User: The target is bacterial calpastatin: MTNNNSYQDLYNLQRFVDAQEKVYKTVIDELKNAKKSSHWMWFIFPQINGLGKTSTSIFYSIKSIQEAKQYINHDLLGKRLKECVTILLTIEETSSEKIFGFPDCMKLKSSLTLFSEISDSDSIFYQGLNKFFRGSKDEKTLQILSTLER
The starting nanobody, numbered sequentially like the target, is: QVQLQQSGGGLVQAGGSLRLSCAASGRTDLIIYIGWFRQAPGKEREFVGGIDFIPSTTTYADSVRGRFTISRDDAKATVYLQMNSLKPEDTAVYYCATARSVKGLTKPESYGIWGQGTQVTVSS

Modelled complex:
């Protein structure tokens, strides 16, 4: 047996793995068709805590910069986030509102901002902001991040 | 940018095998689909097969199904076209290409970056 049990899920990232388990194929299909038509925004494009007020938005919010780094470096979750953004970069549609509707298009902006801030300056997350938001970042996300321990 | 460098190819007798390589460099994290096409003299480029990276699946033109296999090595950012049971009709310049669309993937118009081409000649 390998030493897989030495891993400790300090941030309960398992909540994202569990939420995605039965729906990820549907997510990919909807993104490829440039139209989100089912509920998955909270746990596919997570955003920083402090933006939403519902129990669901709080449950799936990213609580710290350290959690965001663990999320993007997670073998499954990080890979899936990058896959979703890569599909968005490939499809012809440039309107996030047409793909996601309101307010989910703003959640996309918040999520891309979060992950662009912990990634290289030419990351796919910033390329997503360029394509859908003219390079503009979510100011509320930046404000919250400025208050967090790096 | 993505760049595609092809290798392999050459002259082979009917019934033989060849493996073509398509090595990607640059922004390989942006690749979602690699297609293989071939072009015989005086003909248009025709779809041979392709590999979707998300999810990882392969598709083949009817004329090559069962004889050709597409695989990938993520560590080397390389896609392979294994060609078995080759026929003189398979003689063509073979191209790999990256998709710029998620639809119409049998059409050359759906592809943005193309490899330089590799000649495959199958003698009878």
């Amino acid at each position: 047996m390998t030493n897989n049990n030495s891993y400790q899920d300090l941030y309960n990232l398992q909540r994202f793995v569990d939420a995605q388990e039965k729906v990820y194929k549907t997510v990919i299909d909807e993104l490829k068709n440039a139209k989100k038509s089912s509920h998955w925004m909270w746990f596919i494009f997570p955003q920083i805590n402090g933006l939403g007020k519902t129990s669901t938005s709080i449950f799936y919010s990213i609580k710290s910069i350290q959690e965001a780094k663990q999320y993007i470096n997670h073998d499954l979750l990080g890979k899936r986030l990058k896959e979703c953004v890569t599909i968005l970069l490939t499809i012809e549609e440039t309107s996030s509102e047409k793909i996601f509707g309101f307010p989910d298009c703003m959640k996309l902006k918040s999520s891309l901002t979060l992950f662009s801030e912990i990634s290289d300056s030419d990351s796919i997350f910033y390329q997503g902001l360029n394509k859908f938001f003219r390079g503009s970042k979510d100011e509320k996300t930046l404000q919250i991040l400025s208050t967090l321990e790096r | 940018q993505v760049q595609l460098q092809q290798s392999g190819g050459g002259l082979v007798q009917a019934g033989g095998s060849l493996r073509l390589s398509c090595a990607a460099s640059g922004r390989t994290d942006l690749i979602i689909y690699i297609g293989w096409f071939r072009q015989a003299p005086g003909k248009e480029r025709e779809f041979v097969g392709g590999i979707d990276f998300i999810p990882s699946t392969t598709t083949y033109a009817d004329s090559v199904r069962g004889r050709f296999t597409i695989s990938r090595d993520d560590a080397k950012a390389t896609v392979y076209l294994q060609m078995n049971s080759l026929k003189p009709e398979d003689t063509a310049v073979y191209y790999c290409a990256t998709a710029r669309s998620v639809k119409g993937l049998t059409k050359p118009e759906s592809y943005g970056i193309w490899g330089q081409g590799t000649q495959v000649t199958v003698s009878s």

Model: All structures and outcomes here are predictions, with no measured affinities behind them.

User: What does I32L/I54F do? The binder's Ile32 in CDR1 rests against target Ile87 and Thr90. Its Ile54 in CDR2 contacts target Ile28, Glu83 and Ile87, with a backbone hydrogen bond to Lys32.

Model: The pair is expected to hurt badly, and no reliable complex emerges. Different branching or an aromatic ring may fit poorly against these helices. The starting design remains the reference.

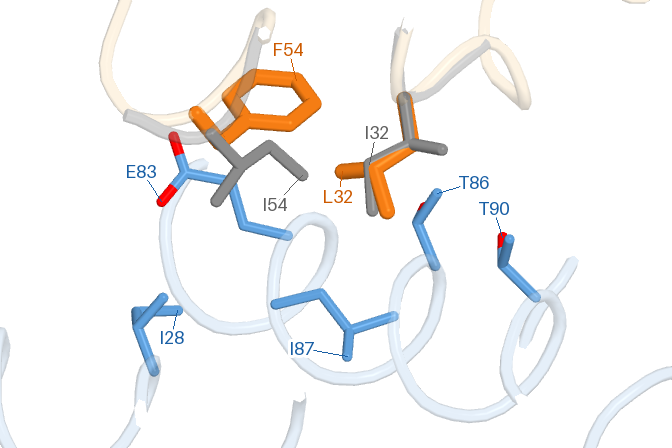
I32L/I54F near target Ile28, Ile87 and Thr90, with old side chains gray, new ones orange and target residues blue. Here and below, any dashes link polar atoms that lie close in one sampled model; the text counts only contacts that most of the models share.

User: And I32V/V102L/K103R/T106V? Ile32 is as before. In CDR3, Val102 contacts target Thr90 and Ile91, Lys103 grazes target Asn33, and Thr106 has no lasting contact.

Model: These are expected to help, and become the reference. Val32 adds target Thr86 to its contacts, Leu102 meets Lys32 and Thr90, and Arg103 hydrogen-bonds to Asn33's backbone. Val106 stays free, while binder Ser101 gains contact with target Glu92. A closer fit is plausible, though no single replacement can be credited.

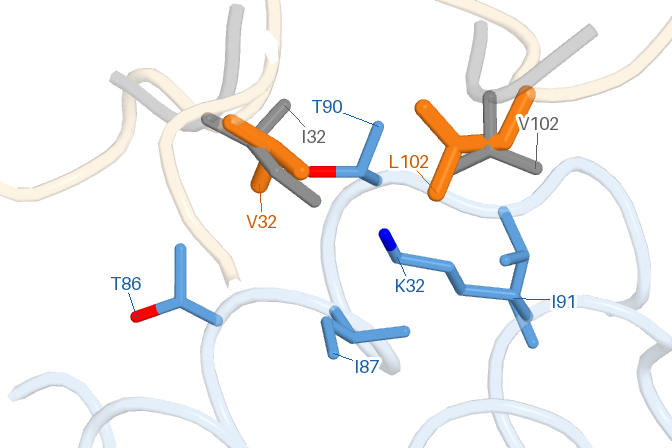
I32V/V102L beside target Lys32, Thr86, Ile87, Thr90 and Ile91.

User: What about D29N/L30F in CDR1? Both old residues brush target Thr86 and Ile124, and Leu30 also skims Leu89, Thr90 and Gln127.

Model: This is expected to hurt, so the reference stays. Asn29 remains peripheral. Phe30 lies against target Leu89 and Gln127 and makes a backbone hydrogen bond to Thr90, while binder Arg27 bonds to Gln127. These added contacts do not explain the setback.

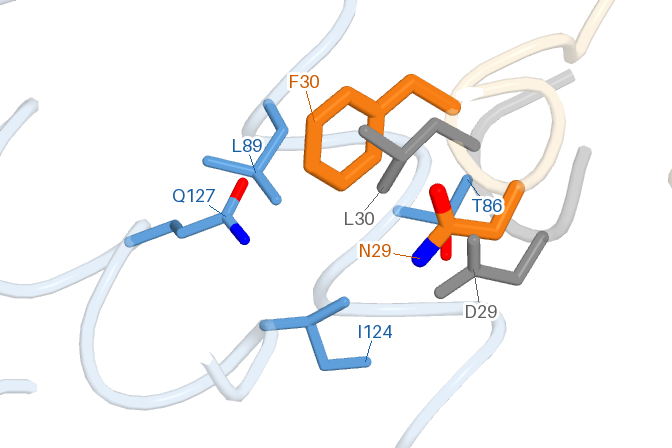
D29N/L30F near target Thr86, Leu89, Ile124 and Gln127.

User: Next is R27Q/D29R/A99R/R103S. Arg27 and Arg103 hydrogen-bond to the backbones of target Asp122 and Asn33, respectively. Asp29 is peripheral, and Ala99 in CDR3 grazes target Thr90.

Model: The set is expected to hurt greatly and is dropped, with no dependable binding arrangement. Removing both arginines may cost their hydrogen bonds, and Arg99 may crowd the interface.

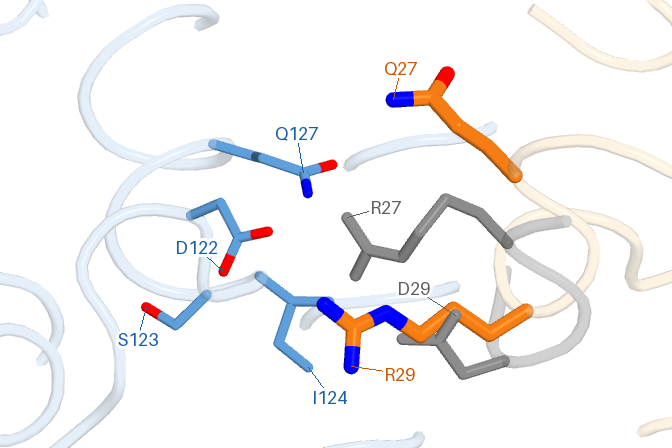
R27Q/D29R near target Asp122, Ser123, Ile124 and Gln127.

User: How does S101N/K107R fare in CDR3? Ser101 sits against target Glu92, and Lys107 has no stable partner.

Model: It is expected to help, giving a new reference. Asn101 only brushes Glu92 and Arg107 remains free, but binder Leu30 gains a backbone hydrogen bond to target Thr90, and Arg103 settles against target Asn33. The benefit may be indirect, through loop positioning.

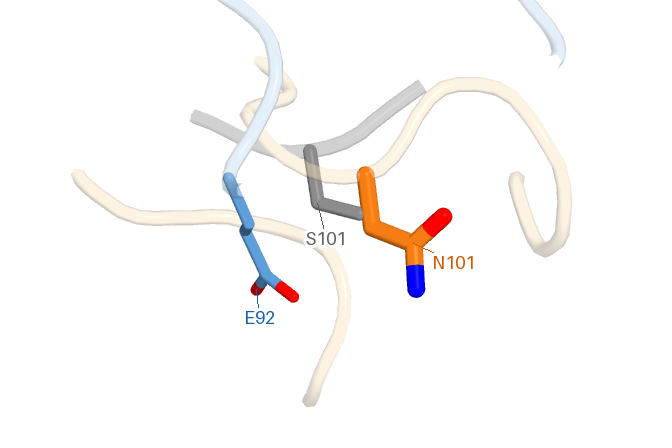
S101N beside target Glu92.

User: What happens with V32L/V106T? Val32 covers target Thr86, Ile87 and Thr90, while Val106 makes no consistent contact.

Model: Expect it to hurt severely; neither replacement is kept. Leu32 loses target Thr86, and binder Leu102 loses Ile91, although Leu30 gains Leu89. Thr106 remains free. Both designs containing Leu32 fare poorly, suggesting that this spot prefers beta-branched valine or isoleucine, though neither isolates the replacement.

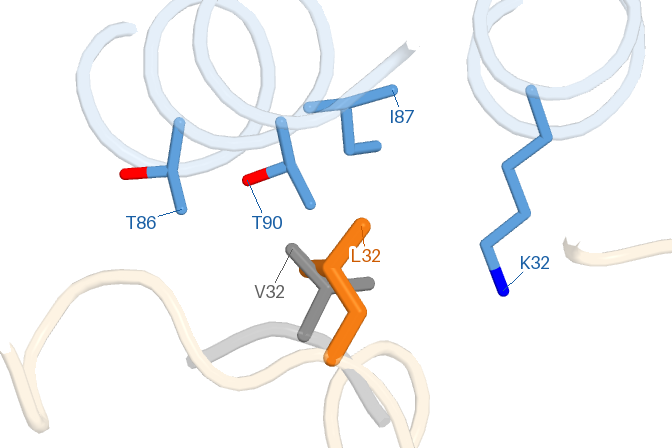
V32L near target Lys32, Thr86, Ile87 and Thr90.

User: And I54T/N101Y? Ile54 still lies on target Ile28, Glu83 and Ile87 and bonds to Lys32; Asn101 skims target Glu92.

Model: The model cannot place this design confidently. It is expected to hurt a lot and is discarded. Threonine puts a hydroxyl against a largely hydrophobic patch, which may be costly, but bulky Tyr101 could also contribute.

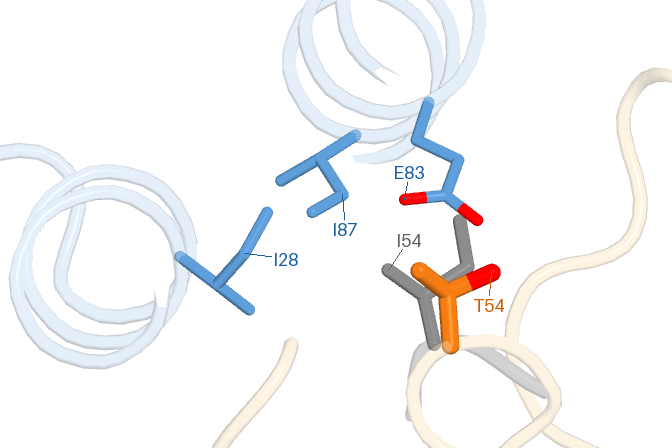
I54T overlaid on the reference pose, near target Ile28, Glu83 and Ile87.

User: Consider L30I/G104D. Leu30's backbone hydrogen-bonds to target Thr90, and Gly104 in CDR3 has no regular contact.

Model: Together they are expected to help, and the reference now includes both. Ile30 keeps the bond and nestles against target Leu89, while binder Ile54 adds target Thr86. Asp104 finds no partner. Better hydrophobic packing could contribute, as could a less flexible CDR3 without glycine.

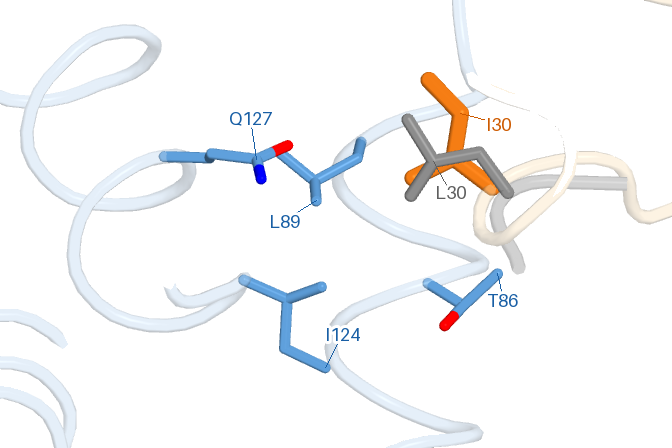
L30I near target Thr86, Leu89, Ile124 and Gln127.

User: What of I30G/V32I/Y33R/R103K? Ile30 engages target Leu89 and Thr90, Val32 covers Thr86, Ile87 and Thr90, and Arg103 holds Asn33. Tyr33 in CDR1 has no persistent target contact.

Model: This combination is expected to hurt heavily, yields no credible complex and is set aside. Gly30 removes a packing side chain, and Arg33 might disturb the nanobody itself. Ile32 and Lys103 are less suspect, since the starting design accommodates both.

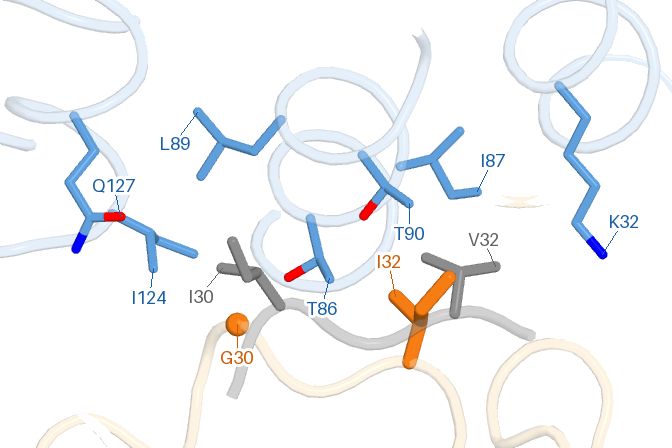
I30G/V32I near target Thr86, Ile87, Leu89 and Thr90.

User: How about D52S/I54V in CDR2? Asp52 forms a salt bridge with target Lys32. Ile54 bonds to that lysine and covers target Ile28, Glu83, Thr86 and Ile87.

Model: It is expected to hurt sharply, leaving the binder's placement uncertain, so the reference stands. Serine cannot form the salt bridge, and valine offers less hydrophobic surface. Either loss could matter.

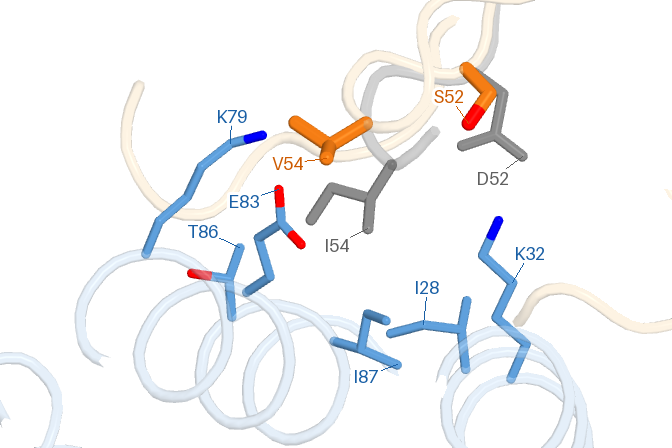
D52S/I54V overlaid on the reference pose, near target Ile28, Lys32, Glu83 and Ile87.

User: And I30L/R100S? Ile30 engages target Leu89 and Thr90. Arg100 in CDR3 lies against target Glu92, forming a salt bridge and a backbone-to-backbone hydrogen bond.

Model: Little change is expected, and the reference is retained. Leu30 loses Leu89 but keeps its bond to Thr90. Ser100 preserves the backbone pairing and makes another hydrogen bond to Glu92. The salt bridge therefore looks dispensable, and Ile30's advantage over leucine may be small.

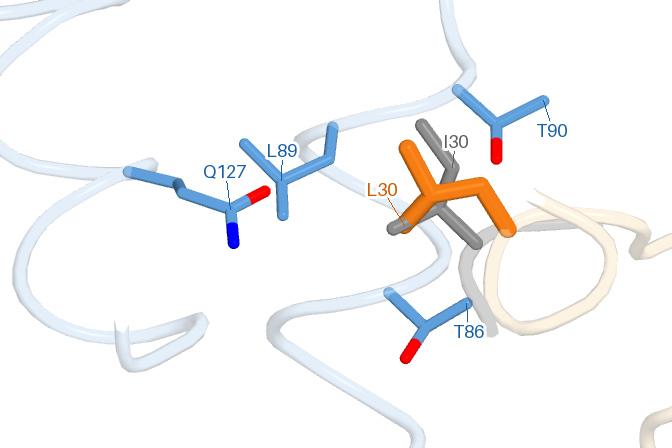
I30L near target Thr86, Leu89, Thr90 and Gln127.

User: What does A99M/R100F do? Ala99 lightly touches target Thr90, and Arg100 has those same links to Glu92.

Model: These replacements are expected to hurt markedly and are not kept; no convincing complex forms. Phenylalanine offers the acidic Glu92 no polar side-chain partner, and the added bulk at both positions may disrupt the backbone pairing.

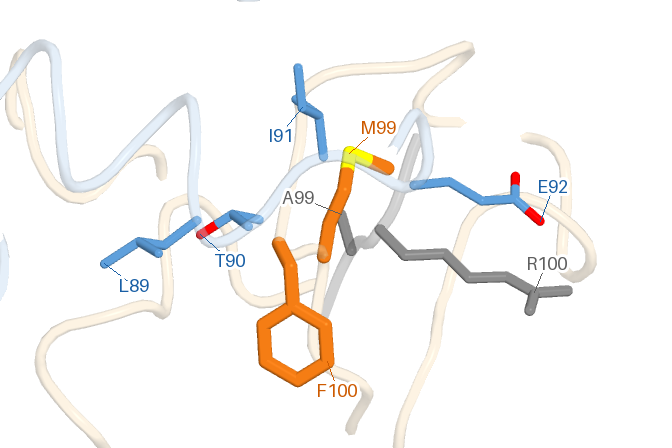
A99M/R100F overlaid on the reference pose, near target Leu89, Thr90, Ile91 and Glu92.

User: Then A99L/L102Y? Ala99 grazes target Thr90, and Leu102 now rests on target Lys32 and Ile91.

Model: The pair is expected to hurt, leaving the reference unchanged. Leu99 still only grazes Thr90, and Tyr102 keeps Lys32 but loses Ile91. Binder Val32, Ile54 and Arg103 lose packing against target Ile87, Thr86 and Asn33, respectively. Leucine's bulk or tyrosine's hydroxyl may shift the binder.

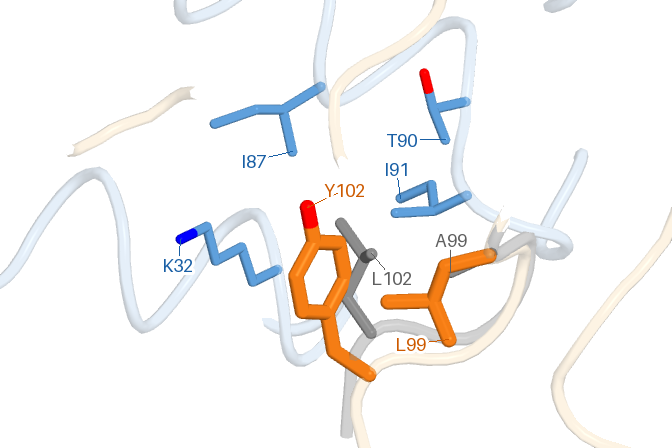
A99L/L102Y near target Lys32, Ile87, Thr90 and Ile91.

User: What about I30P/P55A/L102Q/R103F? Ile30 engages target Leu89 and Thr90, Pro55 in CDR2 brushes Lys32, Leu102 contacts Lys32 and Ile91, and Arg103 holds Asn33.

Model: They are expected to hurt substantially, give no trustworthy placement and are abandoned. Moving prolines could reshape the loops, Gln102 makes a hydrophobic contact polar, and Phe103's side chain cannot make arginine's hydrogen bond. Their effects cannot be separated.

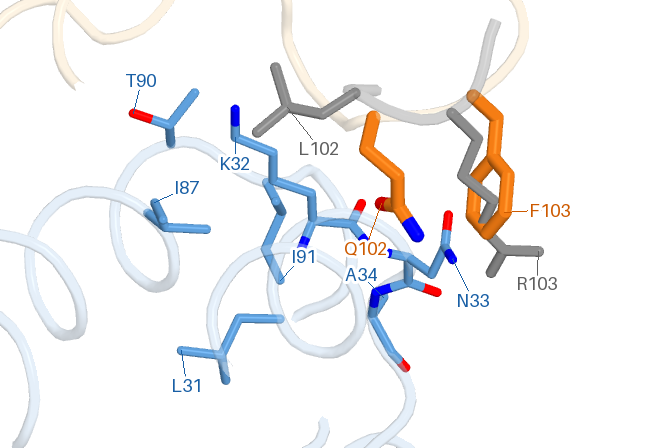
L102Q/R103F overlaid on the reference pose, near target Lys32, Asn33, Thr90 and Ile91.

User: And D29E/L102F? Asp29 skims target Thr86, Ile124 and Gln127, while Leu102 sits on target Lys32 and Ile91.

Model: This design is expected to help and becomes the reference. Glu29 stays peripheral, while Phe102 spans target Lys32, Thr90 and Ile91. Binder Asn101 now lies against target Glu92 and hydrogen-bonds to it, although Arg100 loses its salt bridge and Arg103 its packing on Asn33. A ring without tyrosine's hydroxyl may suit this surface, but both aromatic designs carry another replacement.

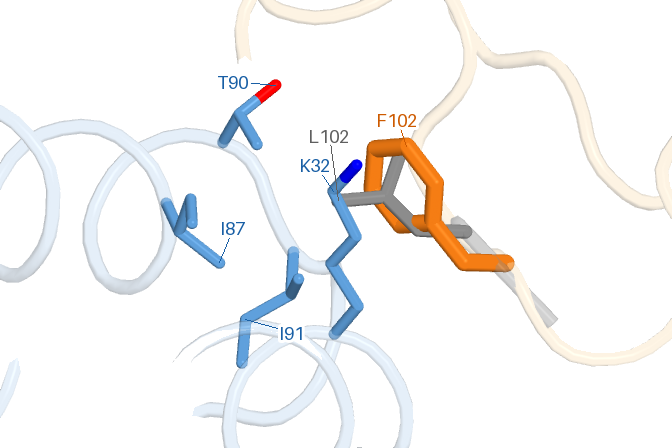
L102F near target Lys32, Ile87, Thr90 and Ile91.

User: Which design is best overall, and what does this target want?

Model: That last design has a confidently modelled interface and is predicted to bind far better than the start: QVQLQQSGGGLVQAGGSLRLSCAASGRTEIIVYIGWFRQAPGKEREFVGGIDFIPSTTTYADSVRGRFTISRDDAKATVYLQMNSLKPEDTAVYYCATARNFRDLVRPESYGIWGQGTQVTVSS

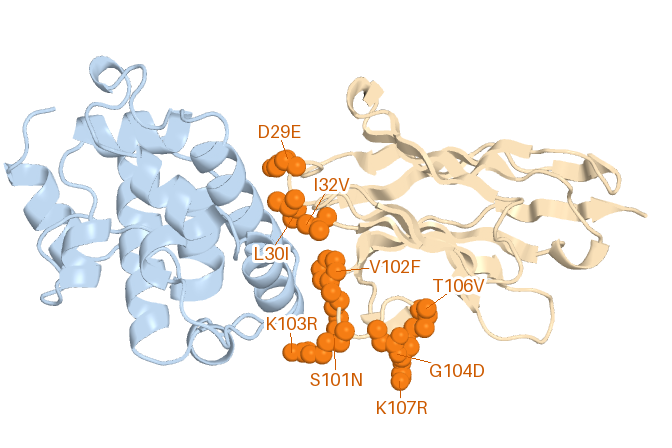
The final complex, with the target pale blue, the binder pale orange and side chains differing from the start as orange spheres.

The predictions favor hydrophobic cover over the target's helical face: binder Ile30 on target Leu89, compact Val32 on Thr86, Ile87 and Thr90, Ile54 on Ile28, Glu83, Thr86 and Ile87, and Phe102 across Lys32, Thr90 and Ile91.

Around this, they favor polar partners: acidic Asp52 for target Lys32, Arg27 for Gln127, Arg103 for Asn33's backbone, and Asn101 for Glu92. Binder position 100 accepts arginine or serine, pairing its backbone with target Glu92. The backbones of binder Ile30 and Ala99 bond to target Thr90.

The predictions argue against leucine at binder position 32, enlarging Ala99, replacing Ile54, removing Asp52's charge, and polar groups at 102. Each warning comes from combined replacements, so the individual causes remain inferences.